Target, the archaeal 50S ribosomal protein L18e: MKEKKENKNSKSAFWERAFSLLQKPRRSKKGMNLSRLSSITKEGDTVLVTDKLLGSGKMTHKLTIACDRFSASASALLKKAGCKVQSIAQLRKENPKGTGVMLVK

Starting antibody Fv, heavy and light variable domains: VH: QVQLQQPGAELVKPGTSMKLSCKASGYTDGITLMHWVKQRPGQGLEWIGMILEQIEMGKYNENFKSKATLTVDKSSSTAYMQFSSLTSEDSAVYYCVRQLLPDYPDEPSKVYWGQGTTLTVSS VL: DIVLTQSPASLAVSLGQRATISCRASESLIKDGNNQLHWYQQKPGQPPKLLIFRASNLESGIPVRFSGSGSRTDFTLTINPVEADDVATYYCHQTRSLPQTFGSGTKLEIK

Co-folded model of the target and the binder:
């Protein structure tokens, strides 16, 4: 057996909070634009974005970003800014405890 | 239009392991949960667990935690429930239920049921 | 686990009359200002069909003769008037806490 399996008894406070937050309806119709994301983050941060990323504004530093909902322009702009973009599921596989990850709305 | 496709019936021998599949079709966006529900003949409904598709993280009814493992395959839009070591007590209809969470607080979730798979575990 | 107690277990009602089905929860089903109690209808060989969500909201496509009422721990499904198509088993379902749980069901028949 070489296939990695999820440990059903493992708990992570970060992923429990992410699980809960992802289920809640948002109070705003706005997505997360790149300027807003840039303003709340710093160079080299790893972030989980629970909202849709929109291609308006500018990203001014490099991030590792986990998000599953992008406008086409947002994904392209983030990659041009040197950001690592990945799915939320992939971030969970790579970081099952969520250590050092910023959860943003 | 969201639709869920499940095999109608499965006949298996005790002690085997198998996966039940639930293929989602139709347009969806937003946050989604896939639930699984068991119904034994002439009996009520039991919630097995759910998986949040976006993070592939499951939550389980304690009574099913050792019996069932929930997964998703995003490339095929298919959710799976894998059984460990089947017994005759596992004979039942199994439903998948997809919950589309709203983006806005004043909207209800949309809930879609599969037609169910009748699993018969017999020697 | 939240226990949902349905009563009666079975009910026979004449066509055109009112059917009332009760569901009592072992603890409050309020979450974020809403009752997390739902009603389902199930006919043999079919999956459950949602009738009422969050105690009192009629699902799209469900006839207005179905209604839900109650709050916190005590809930009622009312069918008025009962029609032949309503022969089914009815379940209450709570989503306030994990594990989600269902009532044991109420079978409705026409007498």
């Amino acid at each position: 057996m070489k296939e990695k399996k999820e440990n059903k008894n493992s708990k992570s406070a970060f992923w429990e909070r992410a699980f809960s937050l992802l289920q809640k309806p948002r109070r705003s119709k706005k997505g997360m634009n790149l300027s807003r994301l840039s303003s709340i983050t710093k160079e080299g941060d790893t972030v989980l974005v629970t909202d849709k990323l929109l291609g308006s504004g500018k990203m001014t530093h490099k991030l590792t970003i986990a998000c599953d909902r992008f406008s086409a322009s947002a994904s392209a702009l983030l990659k041009k800014a040197g950001c690592k973009v990945q799915s939320i599921a992939q971030l969970r596989k790579e970081n099952p405890k969520g250590t050092g990850v910023m959860l943003v709305k | 239009q969201v639709q869920l496709q499940q095999p109608g019936a499965e006949l298996v021998k005790p002690g085997t392991s198998m996966k039940l599949s639930c293929k989602a079709s139709g347009y969806t966006d937003g946050i989604t949960l896939m639930h699984w529900v068991k119904q034994r003949p002439g009996q009520g409904l039991e919630w097995i667990g759910m998986i949040l598709e976006q993070i592939e993280m499951g939550k389980y009814n304690e009574n099913f935690k050792s019996k069932a493992t929930l997964t998703v395959d995003k490339s095929s839009s298919t959710a799976y429930m894998q059984f460990s070591s089947l017994t005759s007590e596992d004979s039942a209809v199994y439903y998948c239920v997809r919950q589309l969470l709203p983006d806005y607080p004043d909207e209800p979730s949309k809930v879609y049921w599969g037609q169910g798979t009748t699993l018969t575990v017999s020697s | 686990d939240i226990v949902l107690t349905q009563s009666p277990a079975s009910l026979a009602v004449s066509l055109g009359q009112r059917a009332t089905i009760s569901c009592r929860a072992s603890e409050s089903l309020i979450k974020d200002g809403n009752n997390q109690l739902h009603w389902y209808q199930q006919k043999p060989g079919q999956p459950p069909k949602l009738l009422i969500f969050r105690a009192s909201n009629l699902e799209s496509g469900i006839p207005v003769r179905f209604s839900g009422s109650g709050s916190r721990t005590d809930f009622t499904l009312t069918i008025n008037p009962v029609e032949a198509d309503d022969v089914a088993t009815y379940y209450c379902h709570q989503t306030r806490s994990l594990p989600q749980t269902f009532g044991s069901g109420t079978k409705l028949e026409i007498k």

The site centred on a helical surface of the target that included W15, E16, F19, L22 and Q23, together with I88, A89 and R92. Heavy CDR-H2 lay across this patch, CDR-H3 reached the target loop from P25 to K29, and the heavy framework met target K8. The light chain stayed out of the interface. Residues are numbered sequentially along each chain.

All structures and outcomes here were computed, and none was tested in an experiment. Each trial was built on the best design so far, the parent, and compared with it.

Trial 1 made the mutation heavy L52→F, and the modelled interface deteriorated sharply. In CDR-H2, the leucine had rested against target F19 and Q23, whereas the phenylalanine touched F19 and L22. Nearby, heavy Q54 lost its backbone hydrogen bond to target A89, and heavy I55 came away from F19. In this parent, the larger ring seems to have displaced its neighbours.

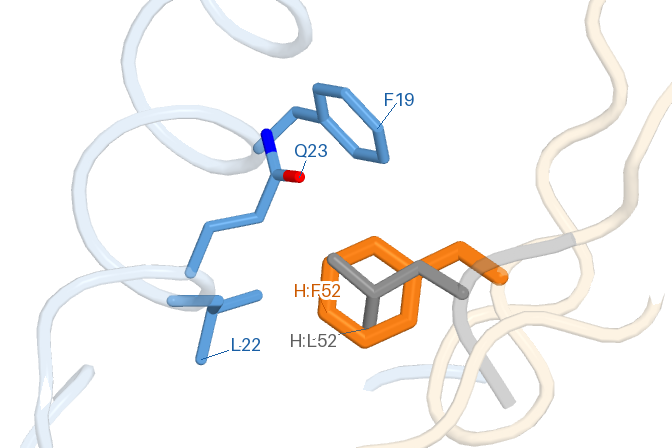
Heavy L52→F beside target F19, L22 and Q23, with the old side chain in gray, the new one in orange and target residues in blue. Only one of the repeated predictions is pictured each time, with dashes for its possible hydrogen bonds; only those that persist from model to model count as bonds in the text.

Trial 2 combined heavy M57→N/D103→E and scored far below the parent. The methionine in CDR-H2 had lain among target W15, E16, F19 and R92, while the aspartate in CDR-H3 had shared a backbone hydrogen bond with target R26. The mutant could not be placed reliably on the target. A short, polar asparagine is a plausible misfit among aromatic rings, but the two mutations were not separated.

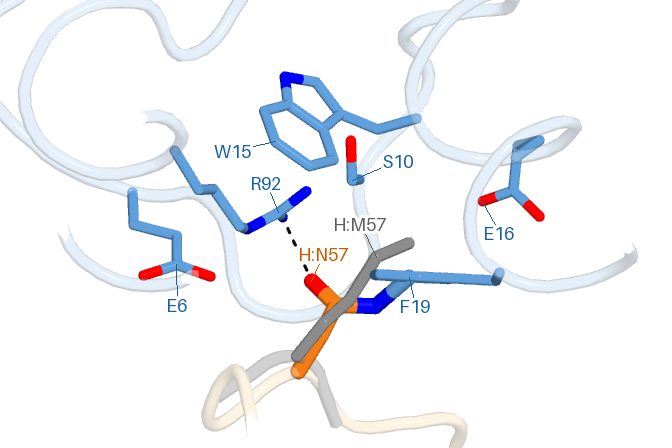
Heavy M57→N with target W15, E16, F19 and R92.

Heavy L52→W, in trial 3, left the modelled interface much worse. The prediction gave no dependable arrangement of the complex, so there were no new contacts to inspect. Tryptophan was probably too bulky for the space that leucine filled beside target F19 and Q23.

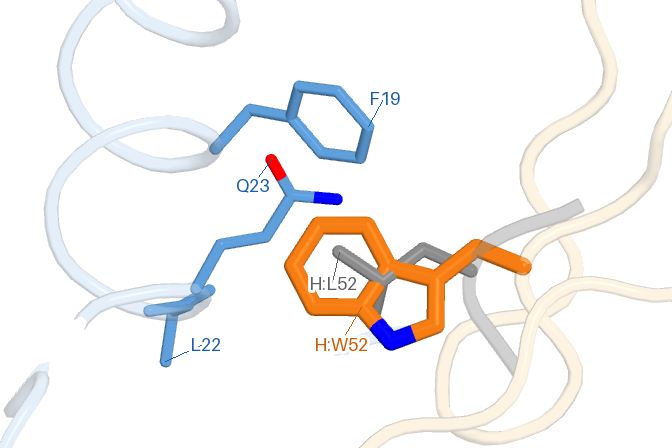
Heavy L52→W near target F19, L22 and Q23.

Trial 4 reversed a charge in CDR-H2 with heavy E56→R, which scored below the parent. Both residues touched target A89 and hydrogen-bonded through their backbone to target R92, so the contacts did not explain the decline. One possibility is that arginine was unwelcome near the positive charges of target R92 and K93.

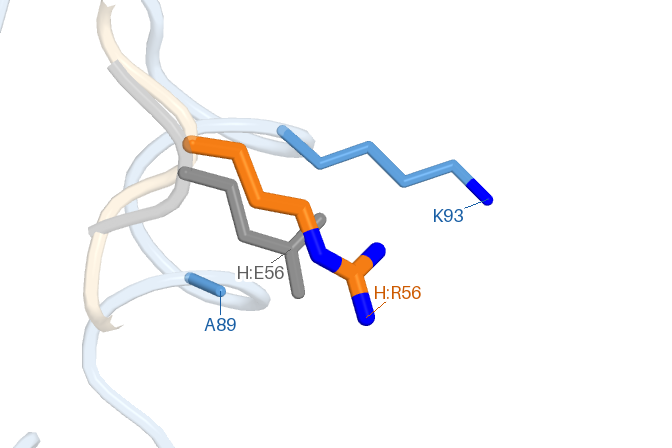
Heavy E56→R next to target A89 and K93.

With heavy I31→R in trial 5, the modelled interface improved. The isoleucine in CDR-H1 had simply leaned on target L22, but the arginine hydrogen-bonded to the backbone of target L22 and K24. Its long side chain ends in hydrogen-bond donors, which probably suited the carbonyls exposed where the helix ends. Heavy Q54 also traded its backbone bond with target A89 for a hydrogen bond to target D68. The mutation was carried forward.

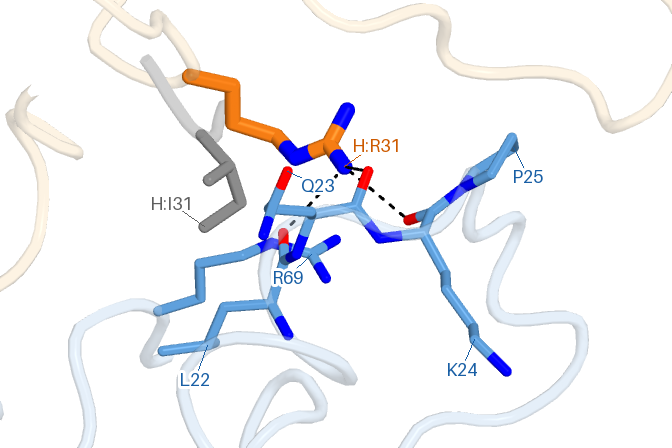
Heavy I31→R with target L22, Q23, K24, P25 and R69.

Trial 6 introduced heavy Q54→V and scored above the parent. Valine gave up the glutamine's hydrogen bond to target D68, but stayed against that residue and also met target L22. Next door, heavy I55 moved off target F19 and gained contact with W15 and R92. A compact, nonpolar side chain apparently served this spot better than the hydrogen bond had. The parent now carried heavy I31→R/Q54→V.

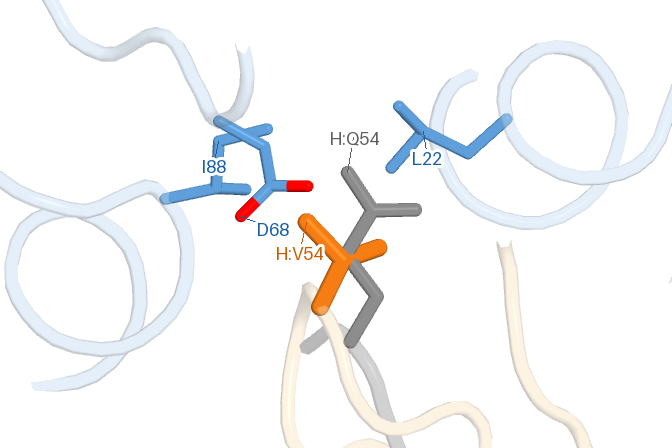
Heavy Q54→V among target L22, D68 and I88.

Trial 7 tested heavy I55→K, and the modelled interface deteriorated badly. The isoleucine had nestled among target W15, L22, I88 and R92, and with lysine in its place the complex had no trustworthy predicted structure. Putting a positive charge into a largely hydrophobic pocket, beside an arginine, was the likely problem.

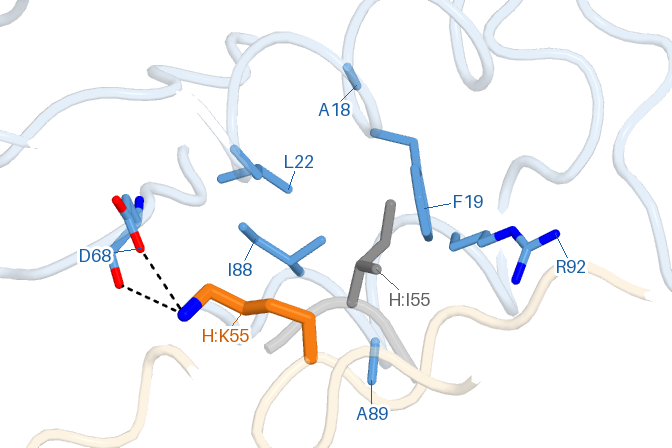
Heavy I55→K with target F19, L22, I88, R92 and nearby residues.

Heavy G58→Q, in trial 8, scored level with the parent. This CDR-H2 glycine had only grazed target N9, and the glutamine found no lasting partner. A salt bridge appeared elsewhere, between heavy D103 and target R26, without shifting the outcome. The mutation was not kept.

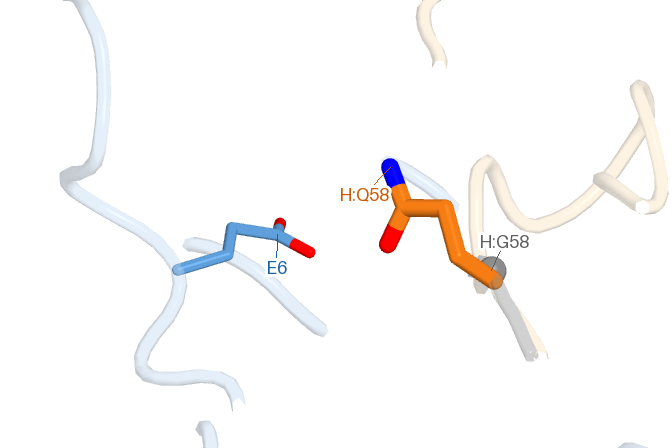
Heavy G58→Q near target E6.

In trial 9, heavy Y104→Q left the modelled interface about as good as before. The CDR-H3 tyrosine had lain against target K29, while glutamine only brushed P25 and K29. In the framework, heavy K65 lost contact with target N9. The aromatic ring seemed to contribute little, and the parent stood.

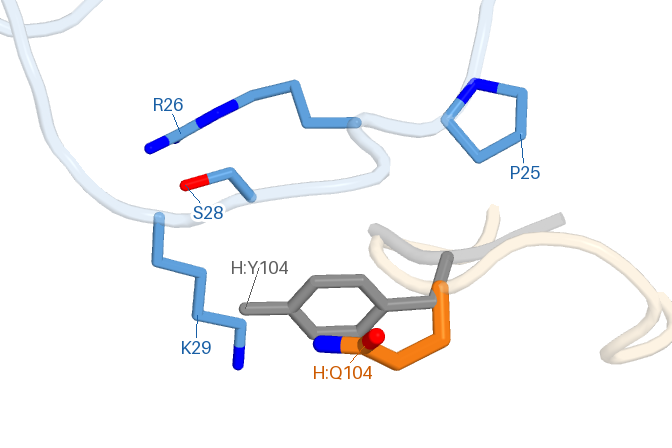
Heavy Y104→Q beside target P25, R26, S28 and K29.

Trial 10 paired heavy M57→E/Y104→F, and the design scored below the parent. Glutamate stayed against target F19 and R92 and formed a salt bridge with R92, but lost the methionine's contacts with W15 and E16. Phenylalanine kept the contact with target K29. Heavy E56 gained a salt bridge to target K93, while heavy K65 lost packing against target K8 and N9. Since position 104 had already tolerated glutamine, the loss of methionine is the likelier cause, though it was not tested alone.

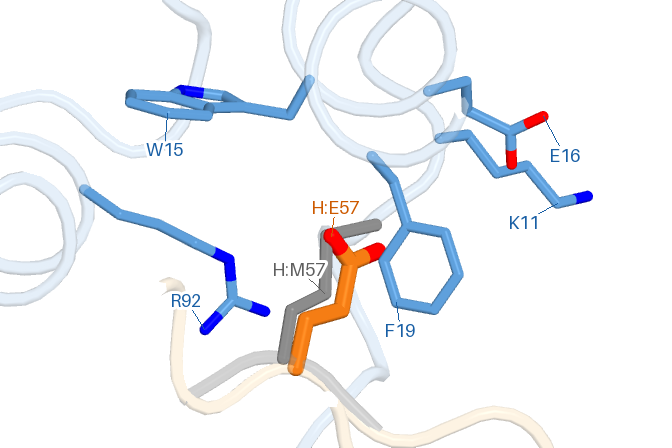
Heavy M57→E with target K11, W15, E16, F19 and R92.

Trial 11 returned to heavy L52→F, now in the parent carrying I31→R/Q54→V, and it scored about the same as that parent. Leucine had been touching only target F19, and phenylalanine reached L22 and Q23 as well. Heavy I55 regained target F19, while heavy Y104 lost target K29. A mutation that had been costly in trial 1 was thus neutral here, perhaps because the altered neighbours accommodated the ring. Leucine was retained.

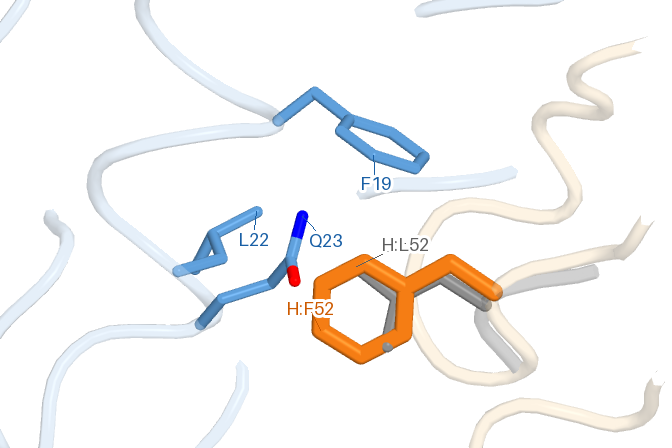
Heavy L52→F against target F19, L22 and Q23.

The mutation in trial 12 was heavy P105→S, and the modelled interface held steady. The CDR-H3 proline had sat against target P25, which serine scarcely reached, and heavy K65 lost its packing against target K8. Neither the proline's rigidity nor its contact appeared essential. The parent was unchanged.

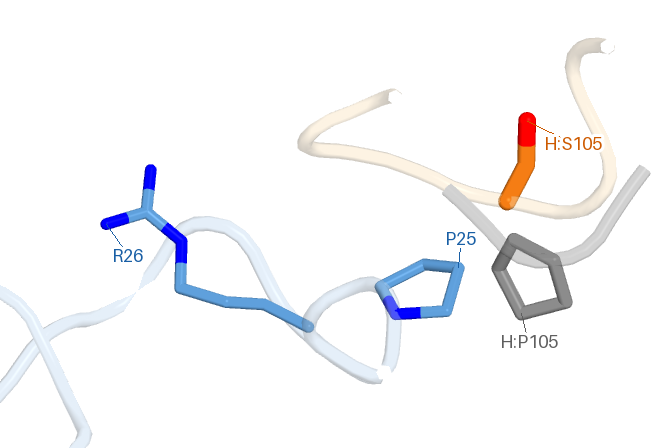
Heavy P105→S near target P25 and R26.

Trial 13 tried heavy Y104→W, with no clear change in the modelled interface. The larger ring lay against target R27 instead of K29. Heavy D103 gained a salt bridge to target R26, while heavy R31 lost a hydrogen bond to the backbone of target Q23. Extra aromatic surface brought no net benefit along this basic loop, and tyrosine stayed.

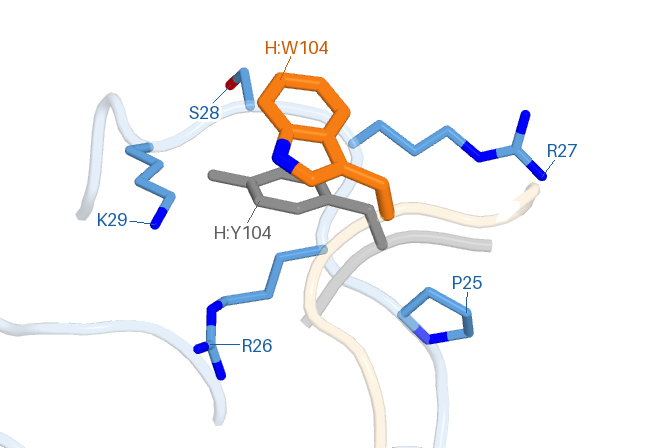
Heavy Y104→W alongside the target loop from P25 to K29.

Heavy L33→D, in trial 14, scored on a par with the parent. The CDR-H1 leucine had made only glancing contact with target Q23, and aspartate formed a hydrogen bond to it. Heavy K65 meanwhile lost packing against target K8 and N9. An exposed hydrogen bond often gains little over bonding to water, which may be why this one did not help. It was not carried forward.

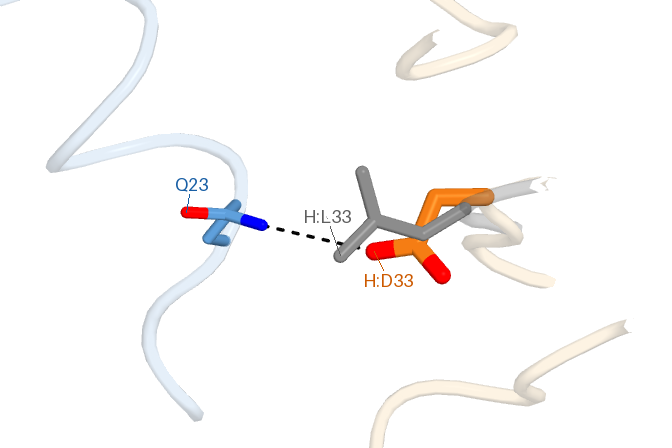
Heavy L33→D next to target Q23.

Trial 15 joined heavy L33→R/Y104→D, and the modelled interface neither improved nor deteriorated. Arginine hydrogen-bonded to target Q23, as aspartate had, so either charge could apparently fit at position 33. The aspartate at 104 gave up target K29 and only skimmed P25 and R27, forming no salt bridge despite the basic surroundings. Neither mutation was kept.

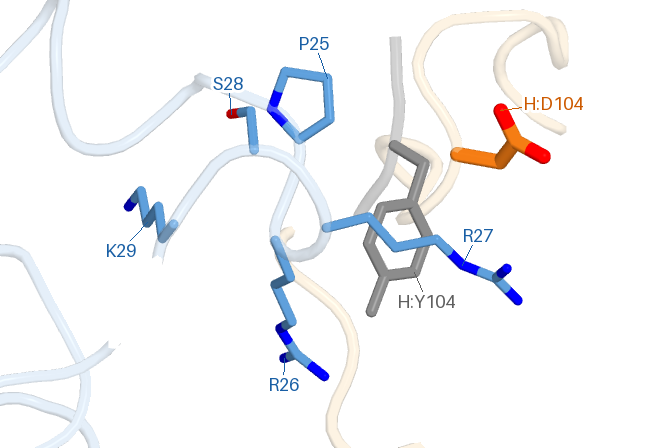
Heavy Y104→D with target P25, R26, R27, S28 and K29.

In trial 16, heavy D103→S scored much like the parent. Serine lost the aspartate's salt bridge to target R69, but kept the backbone hydrogen bond to R26 and added one to R27. Heavy Y104 slipped off target K29. Backbone pairing needs no particular side chain, which may explain the tolerance. The parent stood again.

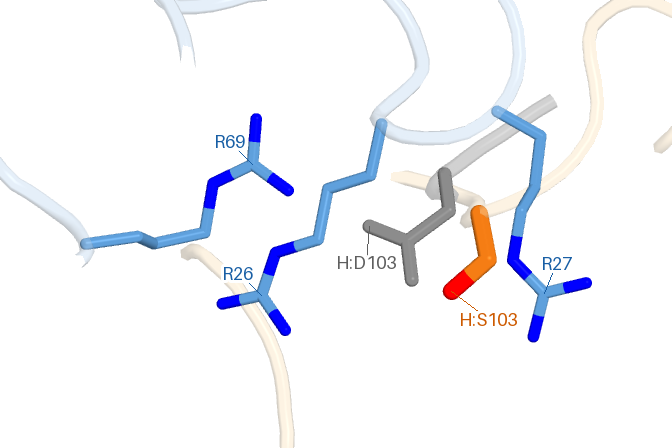
Heavy D103→S near target R26, R27 and R69.

Trial 17 made heavy V54→I/Y104→G, and the modelled interface was essentially unchanged in quality. Isoleucine remained against target D68 but touched I88 in place of L22. Glycine lost target K29 and lay only loosely near P25 and R27, while heavy E56 gained a salt bridge to target K93. The result fitted a branched, nonpolar preference at 54 and little preference at 104. The pair was not adopted.

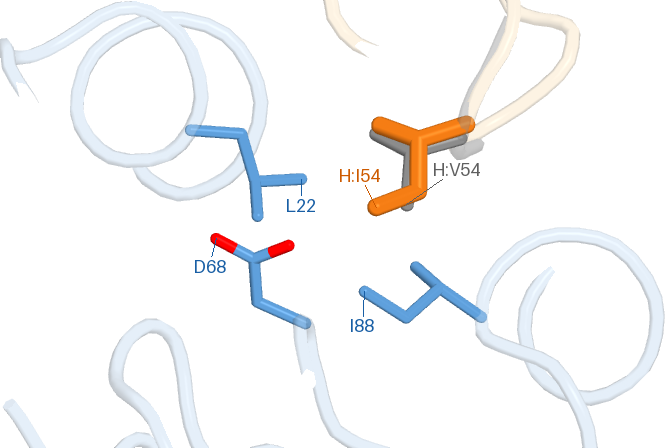
Heavy V54→I among target L22, D68 and I88.

With heavy G30→R/D103→E, trial 18 scored above the parent. Position 30 in CDR-H1 had no stable target contact as either glycine or arginine. Glutamate at 103 kept the backbone hydrogen bond to target R26 and formed a salt bridge with it, replacing the aspartate's bridge to R69. Heavy R31 also shifted, leaving the backbone of target Q23 and K24 to lie against L22, hydrogen-bond to the backbone of T50 and form a salt bridge with D68. That rearrangement may have mattered, but neither mutation can be credited alone. Both were kept, and the result showed that D103→E, also present in trial 2, could be part of an improved design.

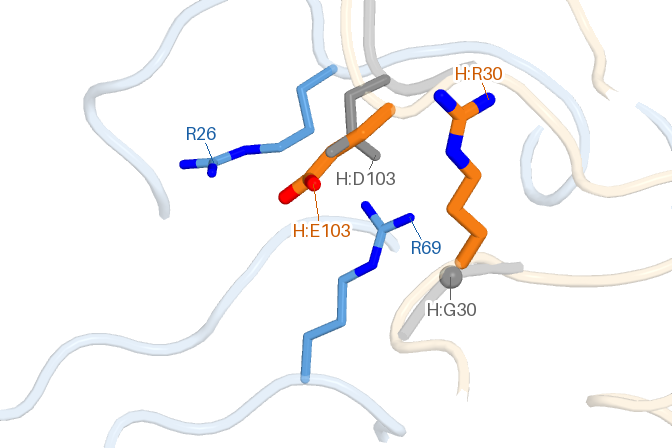
Heavy G30→R/D103→E, with target R26 and R69.

The design from trial 18 was the best overall. It carried heavy G30→R/I31→R/Q54→V/D103→E, had a confidently predicted interface and scored far above the start.

Final sequence: VH: QVQLQQPGAELVKPGTSMKLSCKASGYTDRRTLMHWVKQRPGQGLEWIGMILEVIEMGKYNENFKSKATLTVDKSSSTAYMQFSSLTSEDSAVYYCVRQLLPEYPDEPSKVYWGQGTTLTVSS VL: DIVLTQSPASLAVSLGQRATISCRASESLIKDGNNQLHWYQQKPGQPPKLLIFRASNLESGIPVRFSGSGSRTDFTLTINPVEADDVATYYCHQTRSLPQTFGSGTKLEIK

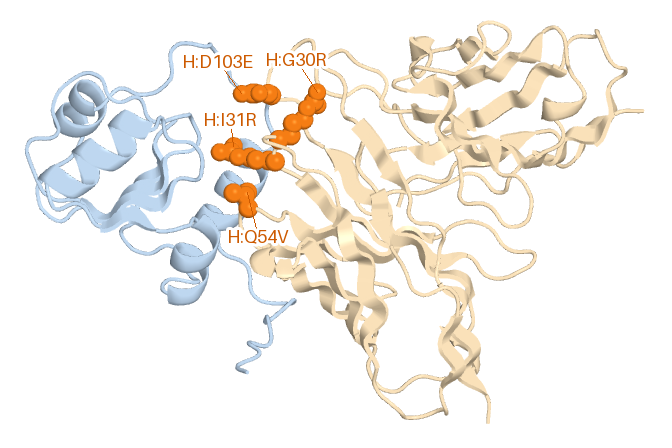
The whole final complex, with the target in pale blue, the binder in pale orange and side chains that differ from the start as orange spheres.

For this target, the predictions favored a nonpolar CDR-H2 surface over the patch formed by target W15, F19, L22 and I88. That meant heavy M50 and L52 against F19, a compact branched residue at heavy 54, isoleucine at 55 and, on less direct evidence, methionine at 57. Around this core they favored well-placed polar groups: arginine at heavy 31 reaching the target backbone and D68, and glutamate at heavy 56 near target R92 and K93. Heavy E103 paired with target R26 in the best design, alongside the arginine at heavy 30. The salt bridge from heavy K59 to target E16 and the framework contacts with target K8 were present at both start and finish, but were never tested directly.

The predictions argued against lysine at heavy 55, arginine at 56 and probably polar replacements at 57. Aromatic rings at heavy 52 were at best neutral and at worst very damaging. Heavy 33, 58, 104 and 105 tolerated change with little sign of benefit, so an added contact at these edges was not enough to improve the modelled interface.